Nanobody variants against a HicB-like antitoxin domain protein from Faecalibaculum

Target sequence: MTYQYPAAVFETEDGWTAVFPDLDGLTVSAATMEGLMEACREDMQAFLFAQKAQGAPLPQASGDITAQDVIRRYSLPYASGNMEEITVEA

Starting nanobody: ELQLVESGGGLVQAGGSLTVSCAASGFTFSSYAMGWSRQAPGKERELVAGITASGFTFYADTVKGRFTISRDNAKNTLYLQMNSLKPEDTAMYYCARLSFSPSGFDYTLDYWGQGTQVTVSG

The two are predicted to dock like this:
């Protein structure tokens, strides 16, 4: 079984940042895109593990969200970004 | 050589606070998720807190709101701040390297230390 959640990805002065709109705004940063993708998978796994351990339902993934939607929702200081689907298997 | 050395345990009164530490060596500490587990006599080890390489934290329900896990990557050190301690928190506390399984909802814990004893008296 696989789980996928969108993350809005932004380039920053010090590297890269990702924000997950469906995971309570979970924010992940790394110096490289490769490092960001690995950190996103790990933090997403930890978030979902904690949800399951508490008996909470897993969040529903957004289907049509854009990076601009995420910027507006969280008042982020970025002009633009890209959506990436982050996948883990369960 | 891979080492995890726990310290800071002791005897504390109920309602008190204590911080335990774990010194790591022999691997790139900043690249790994880490966790604290505990084992009371006659019970299985249970994970009580975890922290990912990027700093995301999570807790067992029995300690949430009372315990805080943190890491100092410059010092290769993992911490567990324990507040509002109860007699049922009495256990041997172990630092572990945490790896999530490829399936995404399971984990493994690798232990290399002897643990540190925390005893909470009522």

The site centres on a helical stretch of the target. Acidic Glu42 and Asp43 and hydrophobic Leu26, Ala46 and Phe47 meet the binder's CDR2 loop. The CDR3 loop runs past target Gln45 and Phe49 to a patch formed by Tyr3, Leu48, Lys52 and Leu58. Numbering is sequential along each chain and follows no antibody scheme.

All structures and outcomes here are computed predictions, and no binding has been measured. Each variant is made from, and compared with, the best design so far, called the incumbent.

Variant 1. Binder Ser54, in CDR2, hydrogen-bonds to target Asp43. Is S54R tolerated without loss of predicted affinity? Result: No, the predicted loss is large. The model cannot place the binder with confidence. Although arginine complements the nearby acids in charge, it may be too bulky to replace a short hydroxyl side chain.

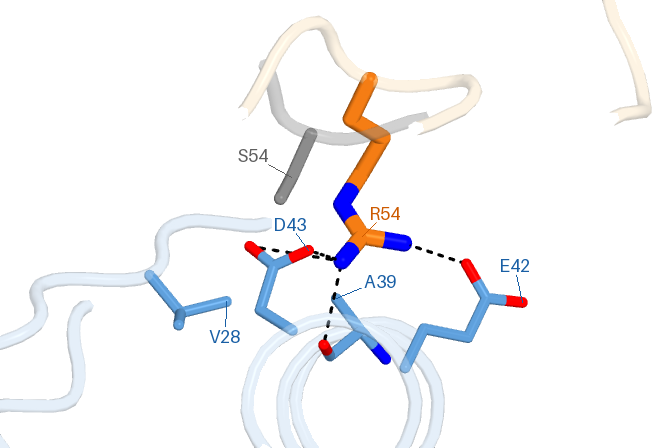
S54R near target Val28, Ala39, Glu42 and Asp43, with the old side chain gray, the new one orange and target residues blue. Here and below, any dashes link polar atoms that lie close in one sampled model; the discussion ignores those that don't recur across predictions.

Variant 2. S54G removes the same serine's side chain, the partner of target Asp43. Is this variant predicted to bind less well than the incumbent? Result: Yes, less well. Gly54 only grazes target Glu42 and Asp43. Since glycine adds no bulk, the missing hydrogen bond is a likely cause.

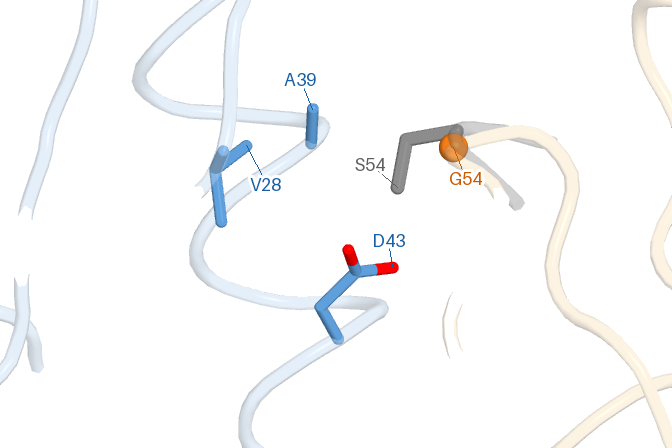
S54G beside target Val28, Ala39 and Asp43.

Variant 3. Binder Phe56, in CDR2, rests against target Leu26, Asp43, Ala46 and Phe47. Is the nanobody expected to be a worse binder after F56L? Result: Yes, it is predicted to bind far worse, and no reliable complex emerges. Leucine is hydrophobic too, so this patch may need the broad face of an aromatic ring.

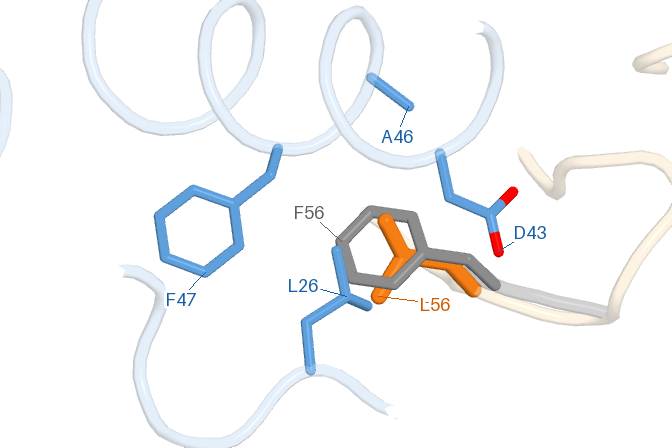
F56L among target Leu26, Asp43, Ala46 and Phe47.

Variant 4. In CDR2, Thr52 touches target Glu42 and Asp43 and hydrogen-bonds to the latter, while binder Phe56 covers the adjoining hydrophobic patch. How would you rate T52K with F56Y for predicted binding? Result: Very harmful, most likely. The binding position becomes uncertain. A long lysine may not fit the threonine's space, and tyrosine's hydroxyl may be costly to bury, but this variant cannot separate the two.

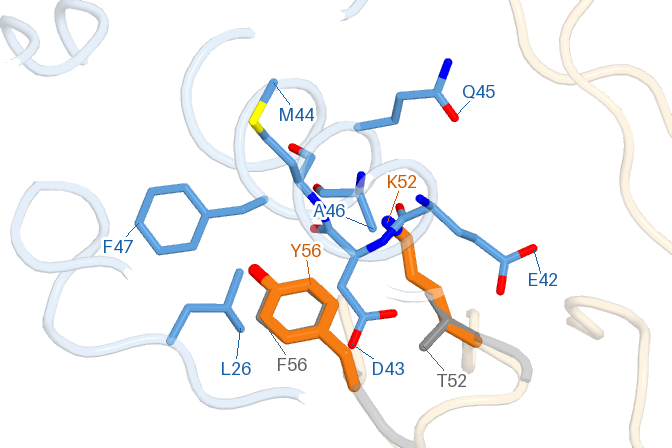
T52K and F56Y laid onto the earlier pose, with target Leu26 and Glu42 through Phe47.

Variant 5. Binder Tyr107, in CDR3, leans on target Phe49. Does Y107V raise, lower or preserve predicted binding? Result: It raises it, and this variant becomes the incumbent. Val107 still meets Phe49, and binder Phe58 gains a contact with target Ala50. The compact side chain may let the neighbouring surfaces settle closer together.

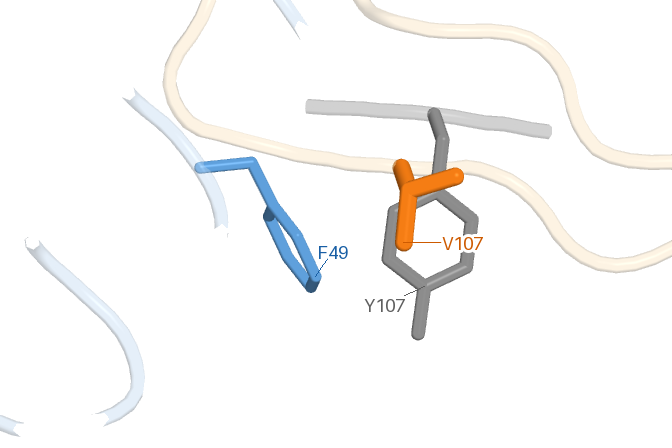
Y107V next to target Phe49.

Variant 6. Binder Ala33, in CDR1, lightly brushes target Glu42, and binder Ser54 bonds to Asp43. Are A33H and S54G together tolerated without loss of predicted affinity? Result: No, predicted affinity falls sharply, with no dependable placement of the binder. S54G is already unfavorable alone, and histidine may add crowding near Glu42, though its share is unknown.

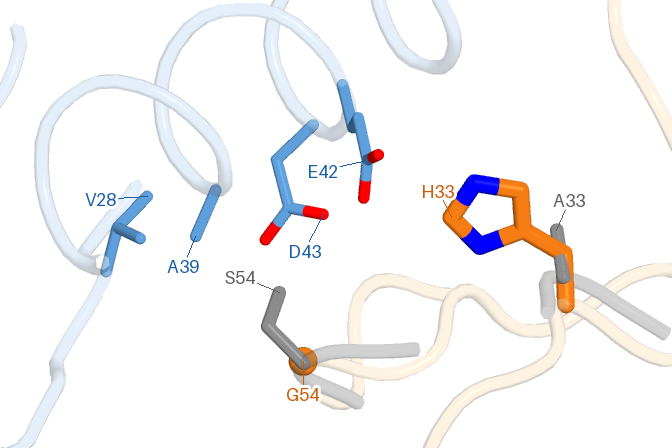
A33H and S54G with target Val28, Ala39, Glu42 and Asp43.

Variant 7. Binder Phe56 covers the patch around target Phe47, while Pro102 in CDR3 skims target Gln45, Val88, Glu89 and Ala90. Is the variant with F56S and P102Y predicted to bind less well than the incumbent? Result: Yes, far less well. Ser56 hydrogen-bonds to target Asp43, Tyr102 lies against target Gln45 and Glu89, and the backbone of binder Gly104 bonds to target Lys52. These gains apparently cannot replace the ring's contacts with Leu26, Ala46 and Phe47, although P102Y may also contribute to the loss.

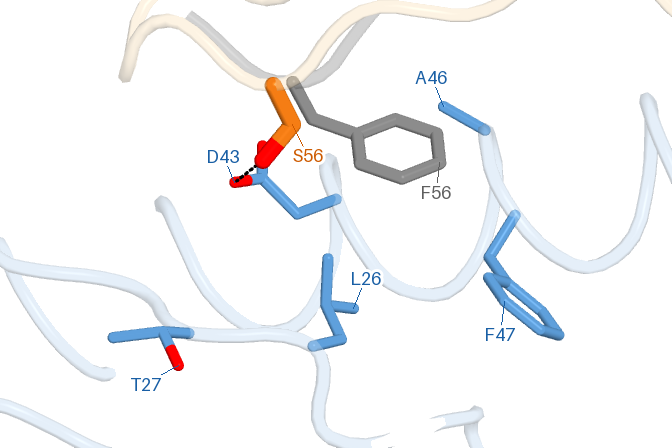
F56S beside target Leu26, Thr27, Asp43, Ala46 and Phe47.

Variant 8. Binder Gly104, in CDR3, has only faint contact with target Gln45, Leu48 and Phe49. Is the nanobody expected to be a worse binder after G104A? Result: No, predicted binding is about the same, and the incumbent stays. Ala104 grazes target Gln45, Val88 and Ala90. Binder Phe58 loses touch with target Ala50, and binder Phe100 with target Phe49. The contacts do not explain why this costs so little.

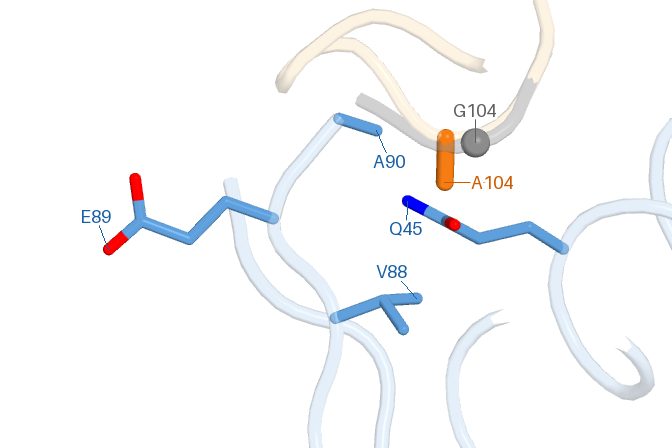
G104A near target Gln45, Val88, Glu89 and Ala90.

Variant 9. Binder Phe105, in CDR3, sits against target Tyr3, Lys52 and Leu58. How would you rate F105A for predicted binding? Result: Neutral, most likely, and the change is not kept. Ala105 just reaches target Phe49 and Lys52, while the backbone of binder Pro102 gains a hydrogen bond to target Gln45. That bond may compensate, or the ring may contribute little.

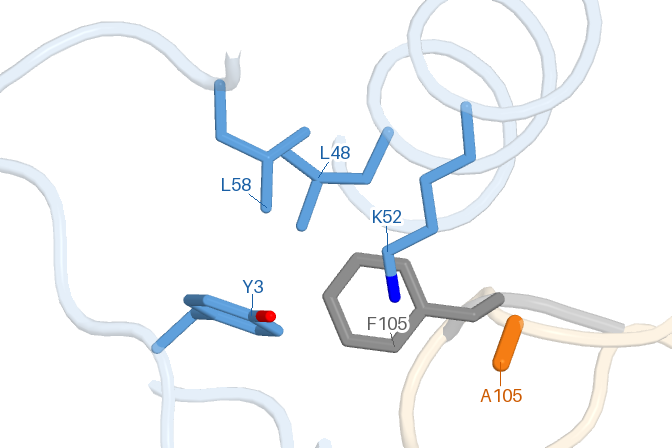
F105A with target Tyr3, Leu48, Lys52 and Leu58.

Variant 10. Binder Ser54 bonds to target Asp43, and binder Phe56 contacts Leu26, Asp43, Ala46 and Phe47. Do S54V and F56S together raise, lower or preserve predicted binding? Result: They lower it greatly. The model finds no convincing arrangement, plausibly because CDR2 gives up its hydroxyl at 54 and its ring at 56 at once.

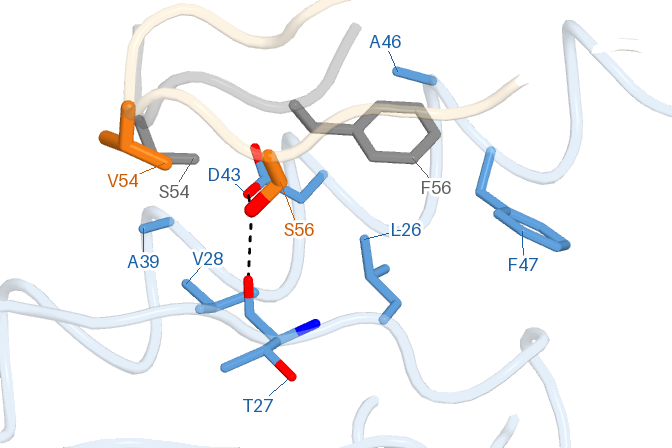
S54V and F56S with target Leu26, Thr27, Val28, Ala39, Asp43, Ala46 and Phe47.

Variant 11. Binder Phe56 lies on that same patch, and the backbone of Ser101 in CDR3 hydrogen-bonds to target Gln45. Are F56W and S101N tolerated without loss of predicted affinity? Result: Yes, and predicted affinity even improves, so both join Y107V in the incumbent. Trp56 covers target Leu26, Ala46 and Phe47. Asn101 makes no consistent contact, but the backbone of binder Gly104 now bonds to target Lys52. The larger ring, a rearranged CDR3 or both could be responsible.

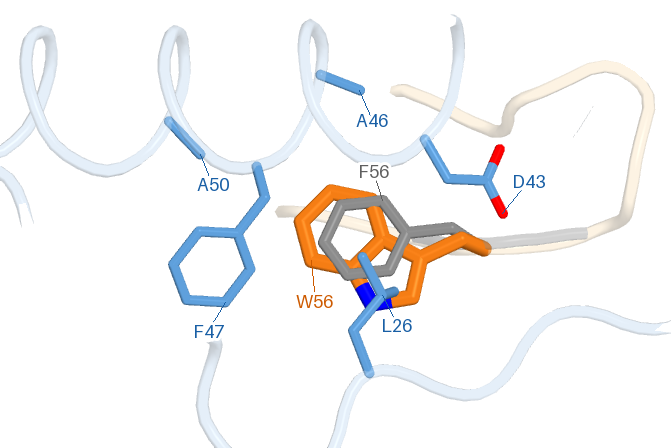
F56W among target Leu26, Asp43, Ala46, Phe47 and Ala50.

Variant 12. Binder Gly104 makes that backbone bond to target Lys52, and binder Phe105 contacts Tyr3, Leu48, Lys52 and Leu58. Is the variant with G104N and F105L predicted to bind less well than the incumbent? Result: No, it is predicted to bind better, and both changes carry forward. Asn104 keeps the backbone bond, and Leu105 nestles against target Tyr3, Leu48 and Leu58. Replacing glycine may steady the loop, or leucine may fit the patch better, but neither effect is isolated.

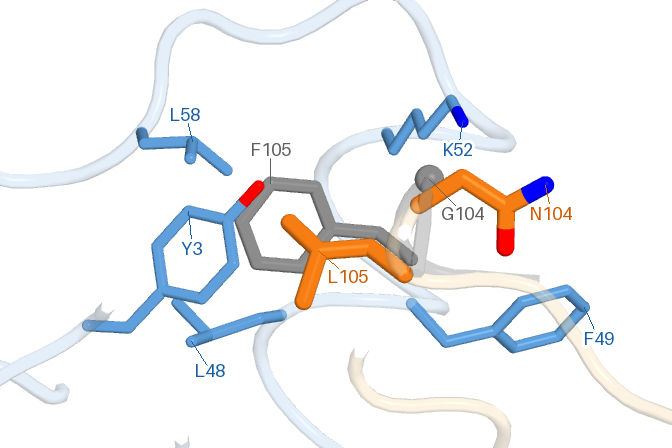
G104N and F105L with target Tyr3, Leu48, Phe49, Lys52 and Leu58.

Variant 13. Binder Thr52 still touches target Glu42 and hydrogen-bonds to Asp43. Is the nanobody expected to be a worse binder after T52K alone? Result: Yes, it is predicted to bind far worse, with no trustworthy pose. Lysine is therefore damaging in the model even without F56Y. Close fit and a short hydrogen bond seem to matter more here than opposite charge.

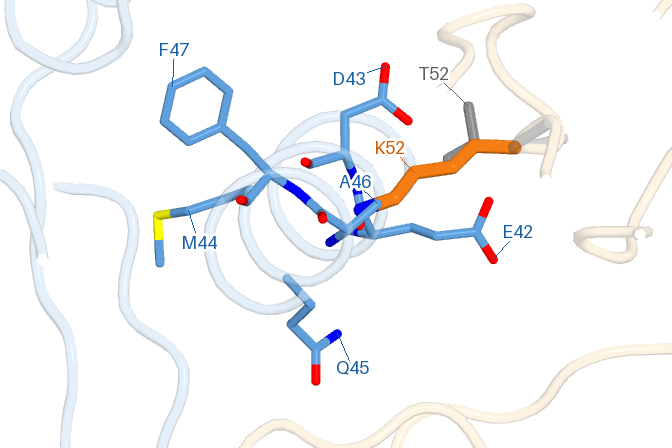
T52K laid onto the earlier pose, with target Glu42 through Phe47.

Variant 14. Binder Phe100, in CDR3, lies along target Glu42, Gln45, Ala46 and Phe49, and binder Asn104 bonds through its backbone to Lys52. How would you rate F100R with N104Y for predicted binding? Result: Very harmful, most likely. The complex can no longer be modelled with confidence. Trading a central ring for a charged chain is a plausible cause, though tyrosine at 104 could also disturb the loop.

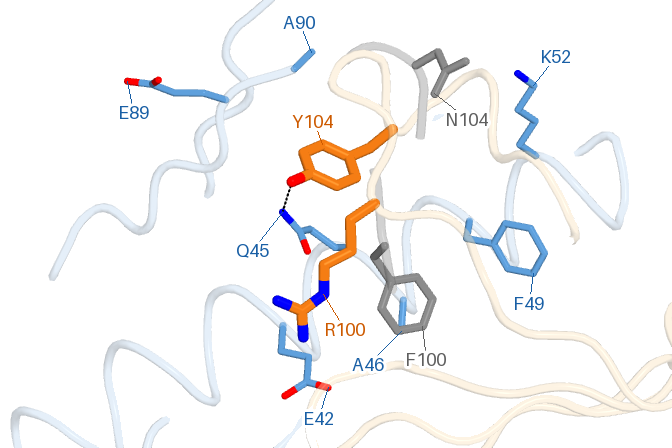
F100R and N104Y with target Glu42, Gln45, Ala46, Phe49, Lys52, Glu89 and Ala90.

Variant 15. Binder Trp56 covers target Leu26, Ala46 and Phe47, while Ser103 in CDR3 skims target Met1 and Ala90. Do W56F and S103G raise, lower or preserve predicted binding? Result: They roughly preserve it, and the incumbent stays. Phe56 covers the same patch plus target Asp43, and Gly103 brushes target Met1, Tyr3 and Ala90. Either ring seems to serve, which cautions against crediting tryptophan alone for variant 11.

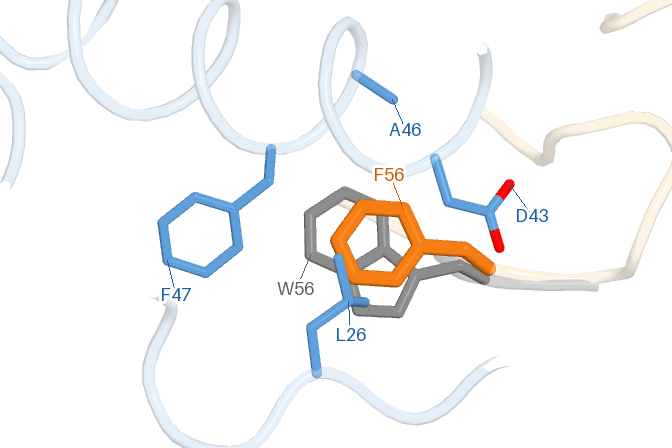
W56F among target Leu26, Asp43, Ala46 and Phe47.

Variant 16. Binder Ser54 retains its hydrogen bond to target Asp43 in the incumbent. Is S54I tolerated without loss of predicted affinity? Result: No, the predicted loss is large, and the binder's placement is unreliable. Isoleucine removes the hydroxyl and adds bulk. Taken with arginine and the milder loss from glycine, this suggests that both hydrogen bonding and small size matter.

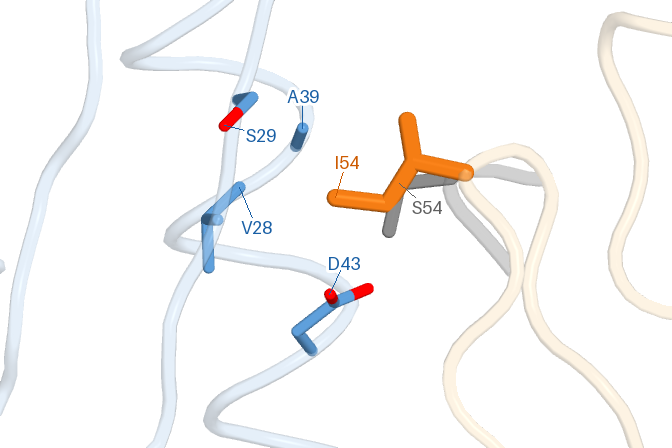
S54I laid onto the earlier pose, with target Val28, Ser29, Ala39 and Asp43.

Variant 17. Binder Phe58, in CDR2, presses on target Ala46, Phe49 and Ala50, and binder Asn104 holds its backbone bond to Lys52. Is the variant with F58V and N104W predicted to bind less well than the incumbent? Result: Yes, far less well. The binder shifts: Val58 reaches only target Phe49, Trp104 finds no stable contact, and binder Phe100 loses target Glu42 and Gln45. Reduced cover of the helix, a bulky residue in CDR3 or both may drive the movement.

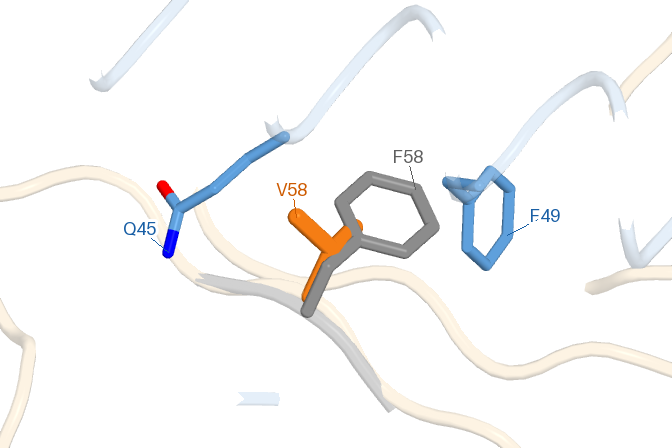
F58V near target Gln45 and Phe49, with the old binder laid onto the new pose.

The best design overall is variant 12, which carries F56W, S101N, G104N, F105L and Y107V and is predicted to bind far better than the start.

Final sequence: ELQLVESGGGLVQAGGSLTVSCAASGFTFSSYAMGWSRQAPGKERELVAGITASGWTFYADTVKGRFTISRDNAKNTLYLQMNSLKPEDTAMYYCARLSFNPSNLDVTLDYWGQGTQVTVSG

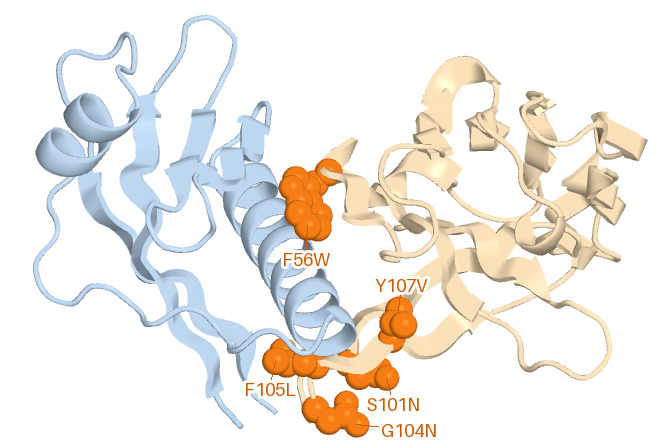
The final complex, with the target pale blue, the binder pale orange and side chains that differ from the start as orange spheres.

Against this target, the predictions favor small hydroxyl side chains at binder positions 52 and 54, both hydrogen-bonded to target Asp43, with the backbone of binder Ala53 bonded to target Glu42. They favor phenylalanine or tryptophan at binder position 56, over target Leu26, Ala46 and Phe47. Binder Phe58 and Phe100 cover the helix around target Ala46 and Phe49 and look worth keeping, although each is replaced only alongside another change.

Elsewhere, the predictions favor moderate size. Valine outranks tyrosine at binder position 107, where it joins framework Leu47 against target Phe49. Binder Asn104 and Leu105 do well as a pair, supplying a backbone bond to target Lys52 and hydrophobic contact with Tyr3, Leu48 and Leu58, although position 105 also tolerates alanine.

The predictions argue against long, positively charged side chains at binder positions 52 and 54, despite the nearby acids, and against losing the hydroxyl at 54 or the ring at 56. Large aromatics at 104 are also suspect, though that evidence comes only from paired changes.